Tuning an antibody Fv against a Corynebacterium ImmA/IrrE metallo-endopeptidase

The target is an ImmA/IrrE family metallo-endopeptidase from Corynebacterium, or possibly one domain of it. All structures and binding effects described here are computed, not measured.

Target sequence: MITNPDLARLAESMGVRLQRHDGGPKGLYFDDTRTISTRRGLTIAEYRSTLAHELAHAHYRDVPCRDPVRHARQERRADRWAARLLLDGVDVAGALQWHNHHRAPAAHDLEVTHHLLDTYLNMARTGLSTT

Starting design: VH: EVQLVQSGAEVKKPGESLKISCKGSGYFLSNDYIGWVRQMPGKGLEWMGIILLANSKTRYSPSFQGQVTISADKSITTAYLQWSSLKASDTAMYYCARNLGGITSAFQHWGQGTLVTVSS VL: DIVMTQTPLSSPVTLGQPASISCRSSQSLVDEEDDTYFYWLQQRPGQPPRLLIYEVSIRASGVPDRFSGSGAGTDFTLKISRVEAEDVGVYYCMQGVQYPLTFGGGTKVEIK

Here is the predicted structure of the unmutated complex.
């Protein structure tokens, strides 16, 4: 399973700086400075999922978009990328089976948000995942 | 800094076996994919297959299915490409490449290549 | 398999002049979420390939802005606004929408 030090090393390899903030949204990405800011006080699952999501915006070089349709597309693309990053190669099926297919406790054990687990389960997969 | 370091050039005879390696250095994620690409002398690039380091699951190009074996040892961040019986037509440059998240990130990092020469 | 057809096979160009390379796929490279899995690689003489452009138009890290990619669906173009000596090499397009991954046949850019 990908760790917080692994995510920090990935950010460094992408030329992305990491910082923290208080209050407001869980995560922010600034493409002009290639900086991710994550809110303090997040759970492990929230932090990992938020950081992976913002790293997706760095990968795609996403910038703020006023068009709601384009914004929603950017966010879905970022969620799919983050879900693959965190959950490809992880025994998601085993975690679900252990919890009688209840997604919230499975997501907790996988250290991702319920939303990111749902994203992973609902998308088409490249062919090397165990799920 | 991420680097892929491949094993050295090989000179072989037809019928011999061979296993070449691709070792990741710097850092690697358990969800990294390593792909293998062939380039025959004076020719273009051919995708051979891919492996996920986390679980060693593979997918091969139909042109290479049954012709080579792709494997990995995740404990040393190393992928392998292997022939049981080389042919003269296997003479080529072989590259490994890292692909984060399967096909969505393309091949971001490439090894230096391993030249395999198969001649009698 | 998706066939990727590049034109021209060779592009001799005068230093400082533009170059344009085309790639056509045998089927759409757009998935159901409207993402396009199209890439350009550069291979300089004696070197491994290098990712140049991903997602049709996004330059990889360290790629100068004289390189630009465009296209949609099945037709894609790589442009070099002003060719420099370091741009000599072979350029490959690649699709990633389905396995097996496939490359174009390559376009050699050279200084005349």
């Amino acid at each position: 399973m990908i760790t917080n030090p692994d995510l920090a090393r990935l950010a460094e390899s992408m030329g992305v700086r990491l910082q923290r903030h208080d209050g407001g949204p869980k995560g922010l990405y600034f493409d002009d400075t290639r900086t991710i800011s994550t809110r303090r006080g997040l759970t492990i699952a929230e932090y990992r999922s938020t950081l992976a999501h913002e790293l997706a915006h760095a990968h795609y070089r996403d910038v703020p978009c006023r068009d709601p349709v384009r914004h929603a597309r950017q966010e879905r693309r970022a969620d799919r990328w983050a879900a693959r990053l965190l959950l490809d190669g992880v025994d998601v099926a085993g975690a679900l089976q252990w919890h009688n297919h209840h997604r919230a406790p499975a997501a907790h054990d996988l250290e991702v948000t319920h939303h990111l687990l749902d994203t992973y389960l609902n998308m088409a997969r490249t062919g090397l995942s165990t799920t | 800094e991420v680097q892929l370091v491949q094993s050295g050039a090989e000179v072989k005879k037809p019928g011999e076996s061979l296993k070449i390696s691709c070792k990741g250095s710097g850092y690697f994620l358990s969800n990294d994919y390593i792909g293998w690409v062939r380039q025959m002398p004076g020719k273009g690039l051919e995708w051979m297959g891919i492996i996920l380091l986390a679980n060693s699951k593979t997918r091969y190009s139909p042109s290479f299915q049954g012709q080579v074996t792709i494997s990995a040892d995740k404990s040393i961040t190393t992928a392998y490409l292997q022939w049981s019986s080389l042919k003269a037509s296997d003479t080529a440059m072989y590259y490994c490449a890292r692909n984060l998240g399967g096909i969505t990130s393309a091949f971001q990092h490439w090894g230096q290549g391993t030249l395999v020469t198969v001649s009698s | 398999d998706i066939v990727m057809t590049q034109t021209p096979l060779s592009s001799p160009v005068t230093l400082g002049q533009p170059a344009s390379i085309s790639c056509r796929s045998s089927q759409s490279l757009v998935d159901e979420e409207d993402d396009t899995y199209f890439y350009w690689l550069q291979q300089r003489p004696g070197q491994p390939p290098r990712l140049l452009i991903y997602e049709v138009s996004i330059r990889a890290s360290g790629v100068p802005d004289r390189f630009s990619g465009s296209g949609a669906g099945t037709d894609f173009t790589l442009k070099i606004s002003r060719v420099e000596a370091e741009d000599v090499g072979v350029y490959y397009c690649m699709q990633g929408v389905q396995y097996p991954l496939t490359f174009g046949g390559g376009t050699k850019v050279e200084i005349k």

Numbering runs sequentially along each chain. Binder residues are labelled VH or VL, and unlabelled residues belong to the target.

In the starting design, VH Y27, VH L29 and VH L100 gather around L10 on the target's N-terminal helix. VH N31 hydrogen-bonds to the backbone of L85 and D88, while VH Y33 bonds to D88 and rests on L128 in the C-terminal tail. The acidic VL residues E33, D34, D35 and E55 form salt bridges along a helix bearing the target's R73, R77 and R80. Each new design is compared with its parent, the best design so far.

1. With VL E33->W and VL I58->M, predicted engagement of the target wanes sharply. In the parent, VL E33 forms a salt bridge with R80 and VL I58 lies against Y60. The variant cannot be placed reliably on the target. Losing the charge pair may matter, but the effects of the two changes cannot be separated.

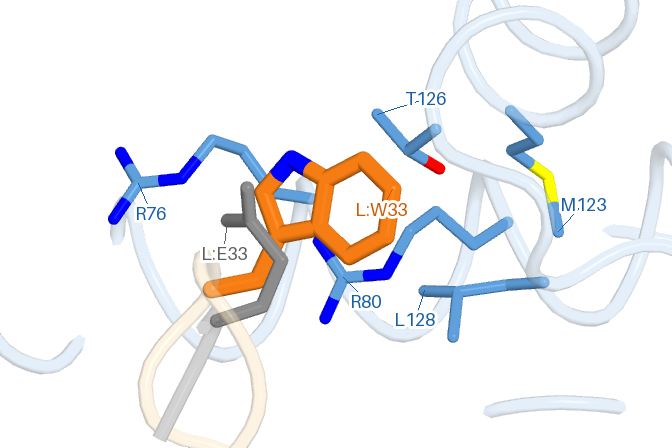
VL E33->W, with the old side chain in gray, the new one in orange, and target residues including R76, R80 and M123 in blue. Dashes in these pictures mark polar contacts in a single prediction; a bond that most other predictions lack is treated as absent in the text.

2. In terms of predicted binding, VH Y33->R is neither a gain nor a loss, so the parent stays. Tyrosine's hydrogen bond to D88 and contact with L128 give way to a salt bridge with D88. VH I103 gains contact with W81, while VH N31 and VH L100 lose some of their contacts. The new charge pair plausibly offsets these losses.

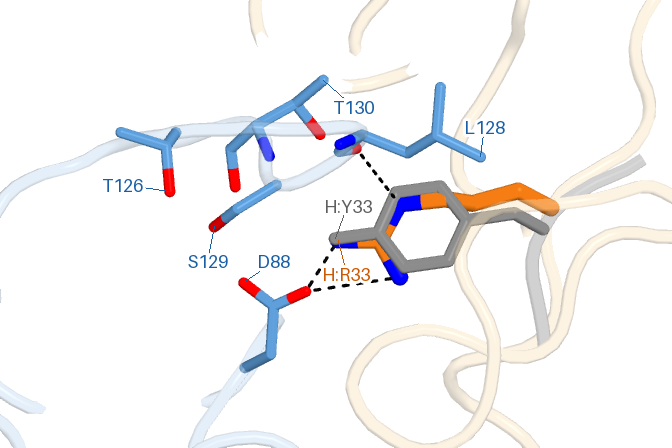
VH Y33->R with target D88, L128 and T130.

3. VH K57->Y, when placed in the parent, shifts modelled binding unfavorably. The lysine only grazes L128 and T130, and the variant has no dependable binding geometry, so the contacts do not explain the decline.

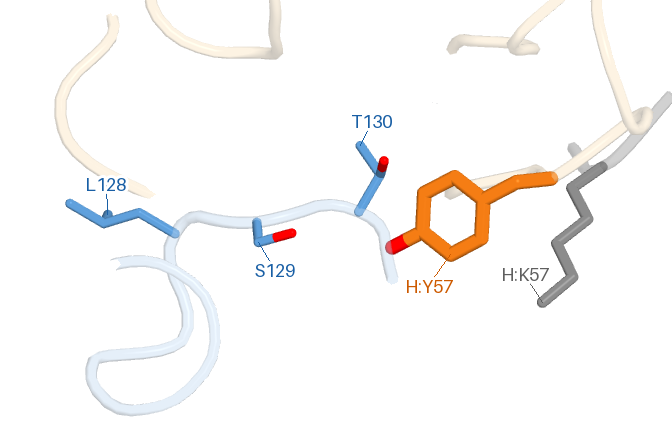
VH K57->Y with target L128, S129 and T130.

4. VH Y33->F appears to impair predicted binding severely. Phenylalanine keeps the ring that rests on L128 but lacks the hydroxyl that bonds to D88, and no trustworthy complex emerges. Since arginine is tolerated here, a polar partner for D88 seems more important than an aromatic ring.

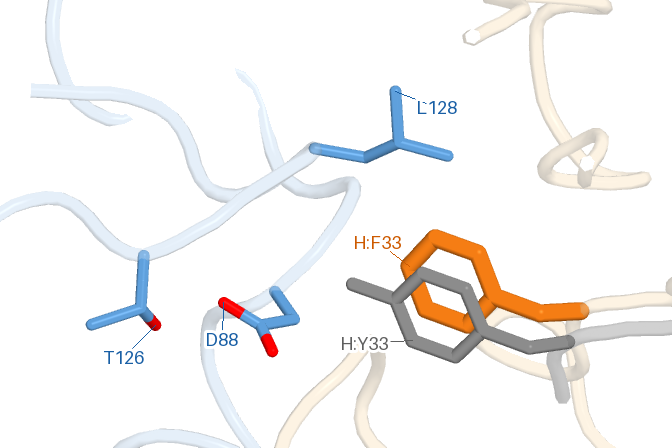
VH Y33->F with target D88, T126 and L128.

5. Under VH L52->I, computed affinity moves downward. Leucine sits against L128, whereas the variant's placement is uncertain. Isoleucine is equally large but branches closer to the backbone, which may fit this site less well.

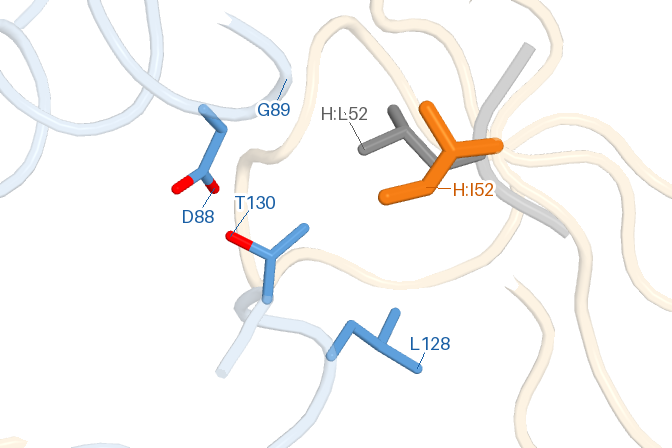
VH L52->I with target D88, G89 and L128.

6. Predicted engagement by the VH N31->L variant falls steeply. Asparagine touches I2 and hydrogen-bonds to the backbone of L85 and D88. A leucine side chain cannot make those bonds, a likely cause, although the variant gives no reliable structure to inspect.

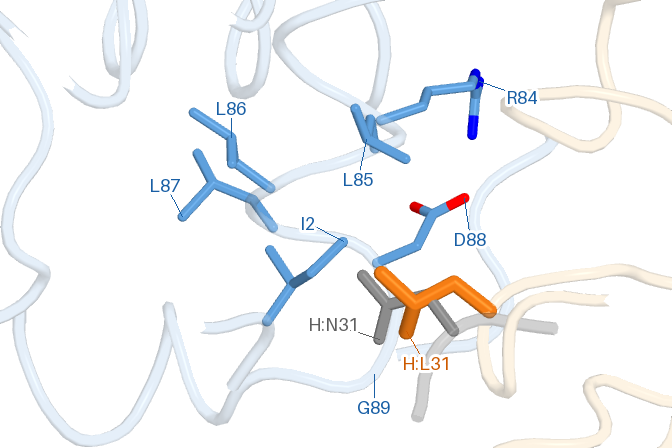
VH N31->L with target I2, L85 and D88.

7. In terms of predicted binding, VH G101->P improves on the parent and is carried forward. Glycine only brushes R84, whereas proline settles against L85. The VH G102 backbone gains a hydrogen bond to R84 and VH I103 meets W81, while VH L100 releases W81 and L85. Proline may both add nonpolar surface and steady CDR-H3 in a useful shape.

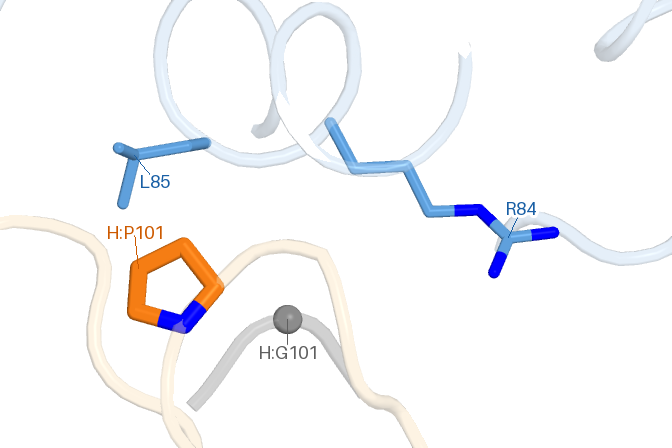
VH G101->P with target R84 and L85.

8. VH I103->T, placed in this new parent, shifts computed binding favorably and is also kept. Isoleucine presses against H59 and W81, while threonine only skims these and R84. Elsewhere, VL V97 gains a backbone-to-backbone hydrogen bond with G127. A smaller, more polar residue may let the whole Fv seat better, even at the cost of local packing.

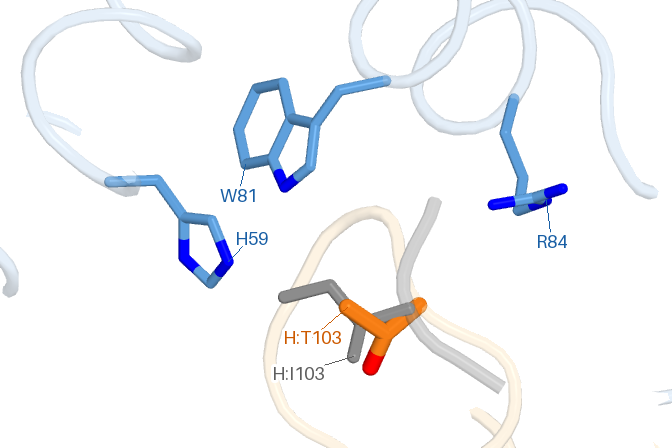
VH I103->T with target H59, W81 and R84.

9. VL Y99->R appears to impair modelled binding. Tyrosine lies against G127 and L128 and bonds to the L128 backbone. Arginine keeps the G127 contact and bonds to the backbone of S129 and T131, but brings its positive charge near R125. Repulsion or lost L128 packing may outweigh the hydrogen bonds gained here and elsewhere.

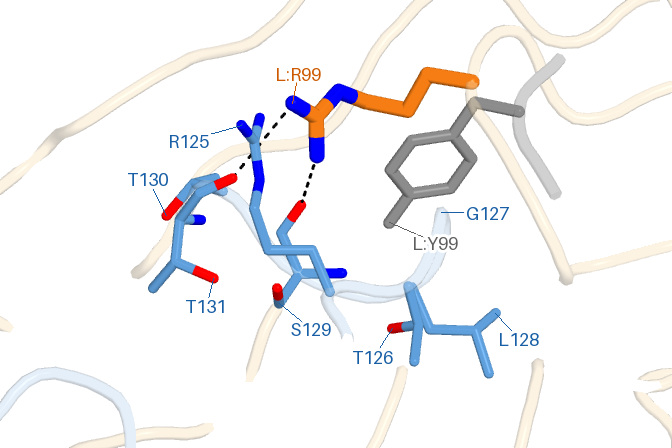
VL Y99->R with target residues R125 through T131.

10. Under VL D31->T and VL G96->Y together, predicted affinity drops a long way. In the parent, VL D31 rests on T126 and VL G96 lightly touches T126 and G127. Neither replacement holds a lasting contact, and the salt bridge from VL E55 to R77 disappears, along with packing on R73 and R77. The pair seems to unsettle VL on the arginine-rich helix, though neither change can be singled out.

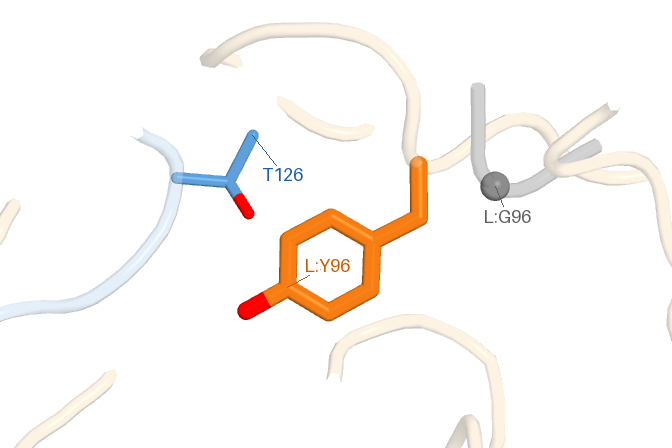
VL G96->Y with target T126.

11. With VL E33->F and VL Y99->R, computed engagement wanes. Phenylalanine retains glutamate's contact with R80, adds a backbone hydrogen bond to it, and reaches M123 and A124. Arginine trades tyrosine's hold on L128 for bonds to the backbone of T126 and S129. It is already unfavorable alone, and the added aromatic contacts do not rescue it.

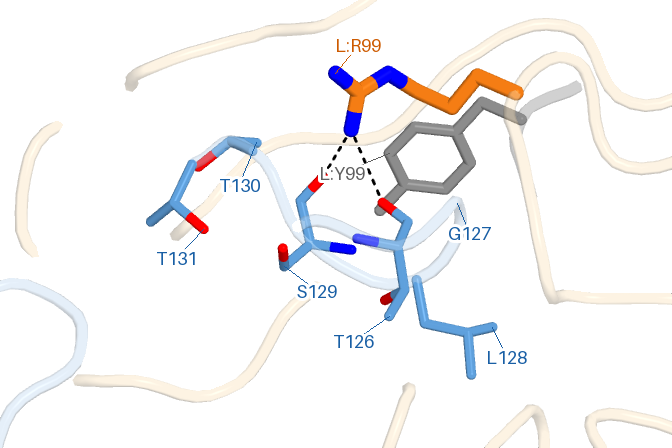
VL Y99->R with target residues T126 through T131.

12. For predicted binding, VL E33->F alone is a step backward from the parent. The ring touches T126 as well as R80, but the Fv shifts and the bond between VL V97 and G127 is lost, despite new tail contacts elsewhere. Every design with an aromatic residue here fares worse, suggesting that glutamate better suits this basic surface.

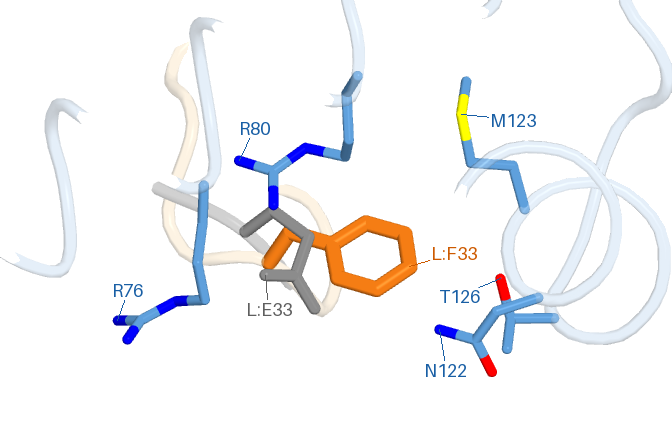
VL E33->F with target R76, R80 and T126.

13. VL G96->L, when placed in the parent, causes a large unfavorable shift in modelled binding. Where glycine skims T126 and G127, leucine contacts L128, and VL V97 again loses its bond to G127. Together with design 10, this suggests that bulk here keeps the tail from lying close to the CDR-L3 backbone.

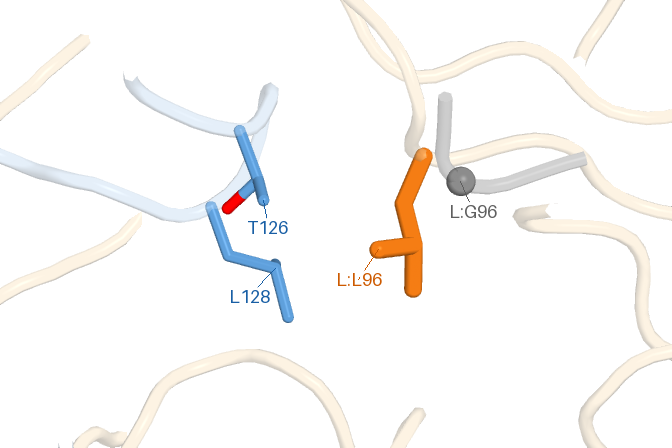
VL G96->L with target T126 and L128.

14. VH N31->L, now tried in the parent carrying both CDR-H3 changes, appears to impair predicted binding severely. Leucine contacts I2 and L85 but gives up asparagine's bond to the L85 backbone. VH Y27 also loses its bond to D6, and VH L29 leaves I2. As design 6 suggests, nonpolar contact seems a poor substitute for hydrogen bonding here.

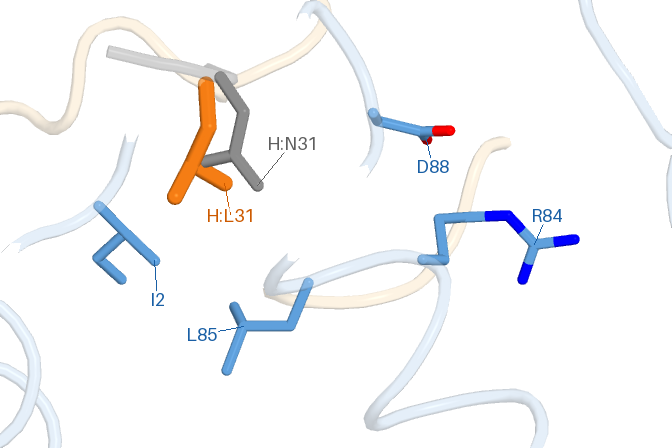
VH N31->L with target I2, R84, L85 and D88.

15. Under VH Y27->F and VL Y99->A, computed affinity moves upward, and both changes are kept. Phenylalanine loses tyrosine's bond to the D6 backbone but still covers D6, R9 and L10. Alanine gives up the packing and hydrogen bond at L128 and only brushes G127. Meanwhile, VH Y33 gains packing against D88, and VH R59 against R125. The smaller VL residue may let the tail resettle, but neither change is tested alone.

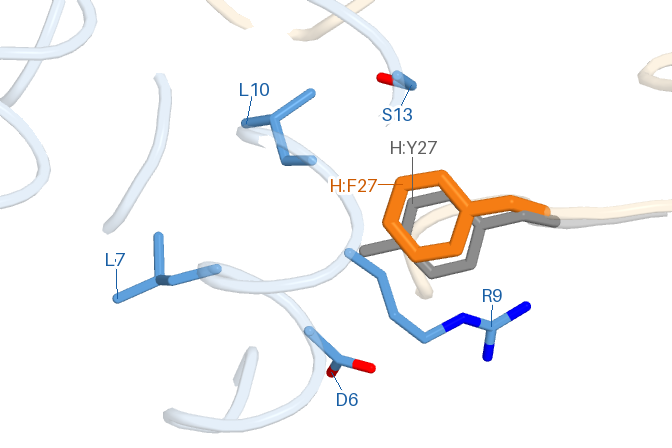
VH Y27->F with target D6, R9 and L10.

16. Predicted engagement by the VH L100->E variant wanes greatly, so the parent stays. Leucine rests on L10, whereas glutamate finds no stable partner. VH N31 and VH Y33 lose their hydrogen bonds to D88, and VH F27 loses contact with D6. A charge at this nonpolar spot probably disturbs the surrounding interface.

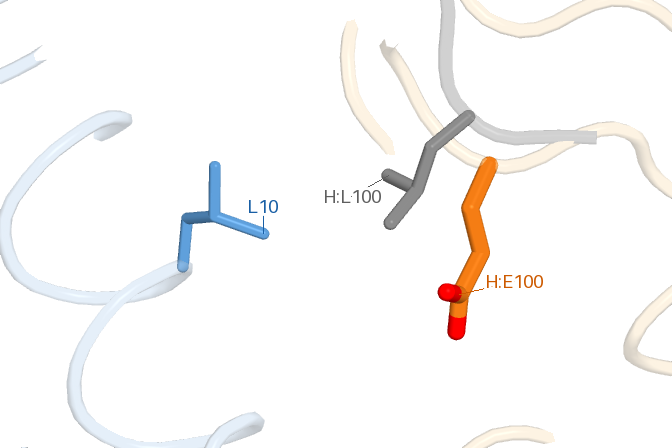
VH L100->E with target L10.

The best design overall is design 15, which carries VH Y27->F, VH G101->P, VH I103->T and VL Y99->A. It is predicted to bind far better than the starting design, and its interface is modelled with confidence.

Final design: VH: EVQLVQSGAEVKKPGESLKISCKGSGFFLSNDYIGWVRQMPGKGLEWMGIILLANSKTRYSPSFQGQVTISADKSITTAYLQWSSLKASDTAMYYCARNLPGTTSAFQHWGQGTLVTVSS VL: DIVMTQTPLSSPVTLGQPASISCRSSQSLVDEEDDTYFYWLQQRPGQPPRLLIYEVSIRASGVPDRFSGSGAGTDFTLKISRVEAEDVGVYYCMQGVQAPLTFGGGTKVEIK

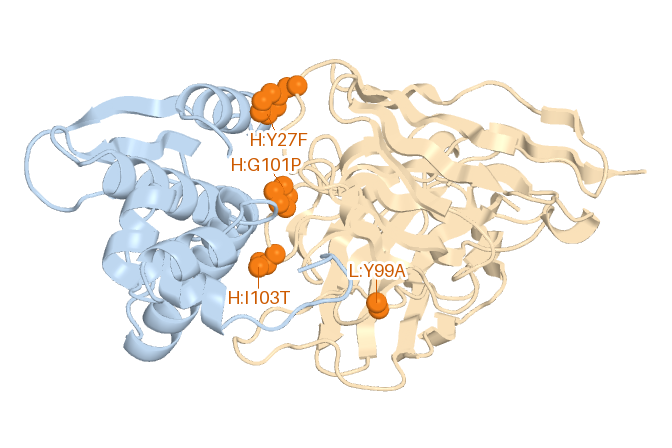
The whole final complex, with the target in pale blue, the binder in pale orange, and side chains that differ from the start as orange spheres.

For this target, the predictions favor nonpolar side chains at VH 27 and VH 100 against the helix around L10, and proline at VH 101 against L85. Near D88 they favor polar partners: asparagine at VH 31 for the target backbone, and tyrosine at VH 33, where arginine is also tolerated. Threonine is preferred to isoleucine at VH 103, and in the final model it bonds to Y60 and contacts R80, W81 and R84.

On VL, the favored design keeps acidic residues at positions 33, 34, 35 and 55, facing the target's R73, R76, R77 and R80. It also leaves room for the tail, with glycine at VL 96 and the backbones of VL 96 and VL 97 bonding to G127. Alanine at VL 99 is supported only alongside VH F27. The predictions argue against bulk at VL 96, aromatics at VL 33, arginine at VL 99, glutamate at VH 100, tyrosine at VH 57, isoleucine at VH 52, and any loss of side-chain hydrogen bonding at VH 31 or VH 33.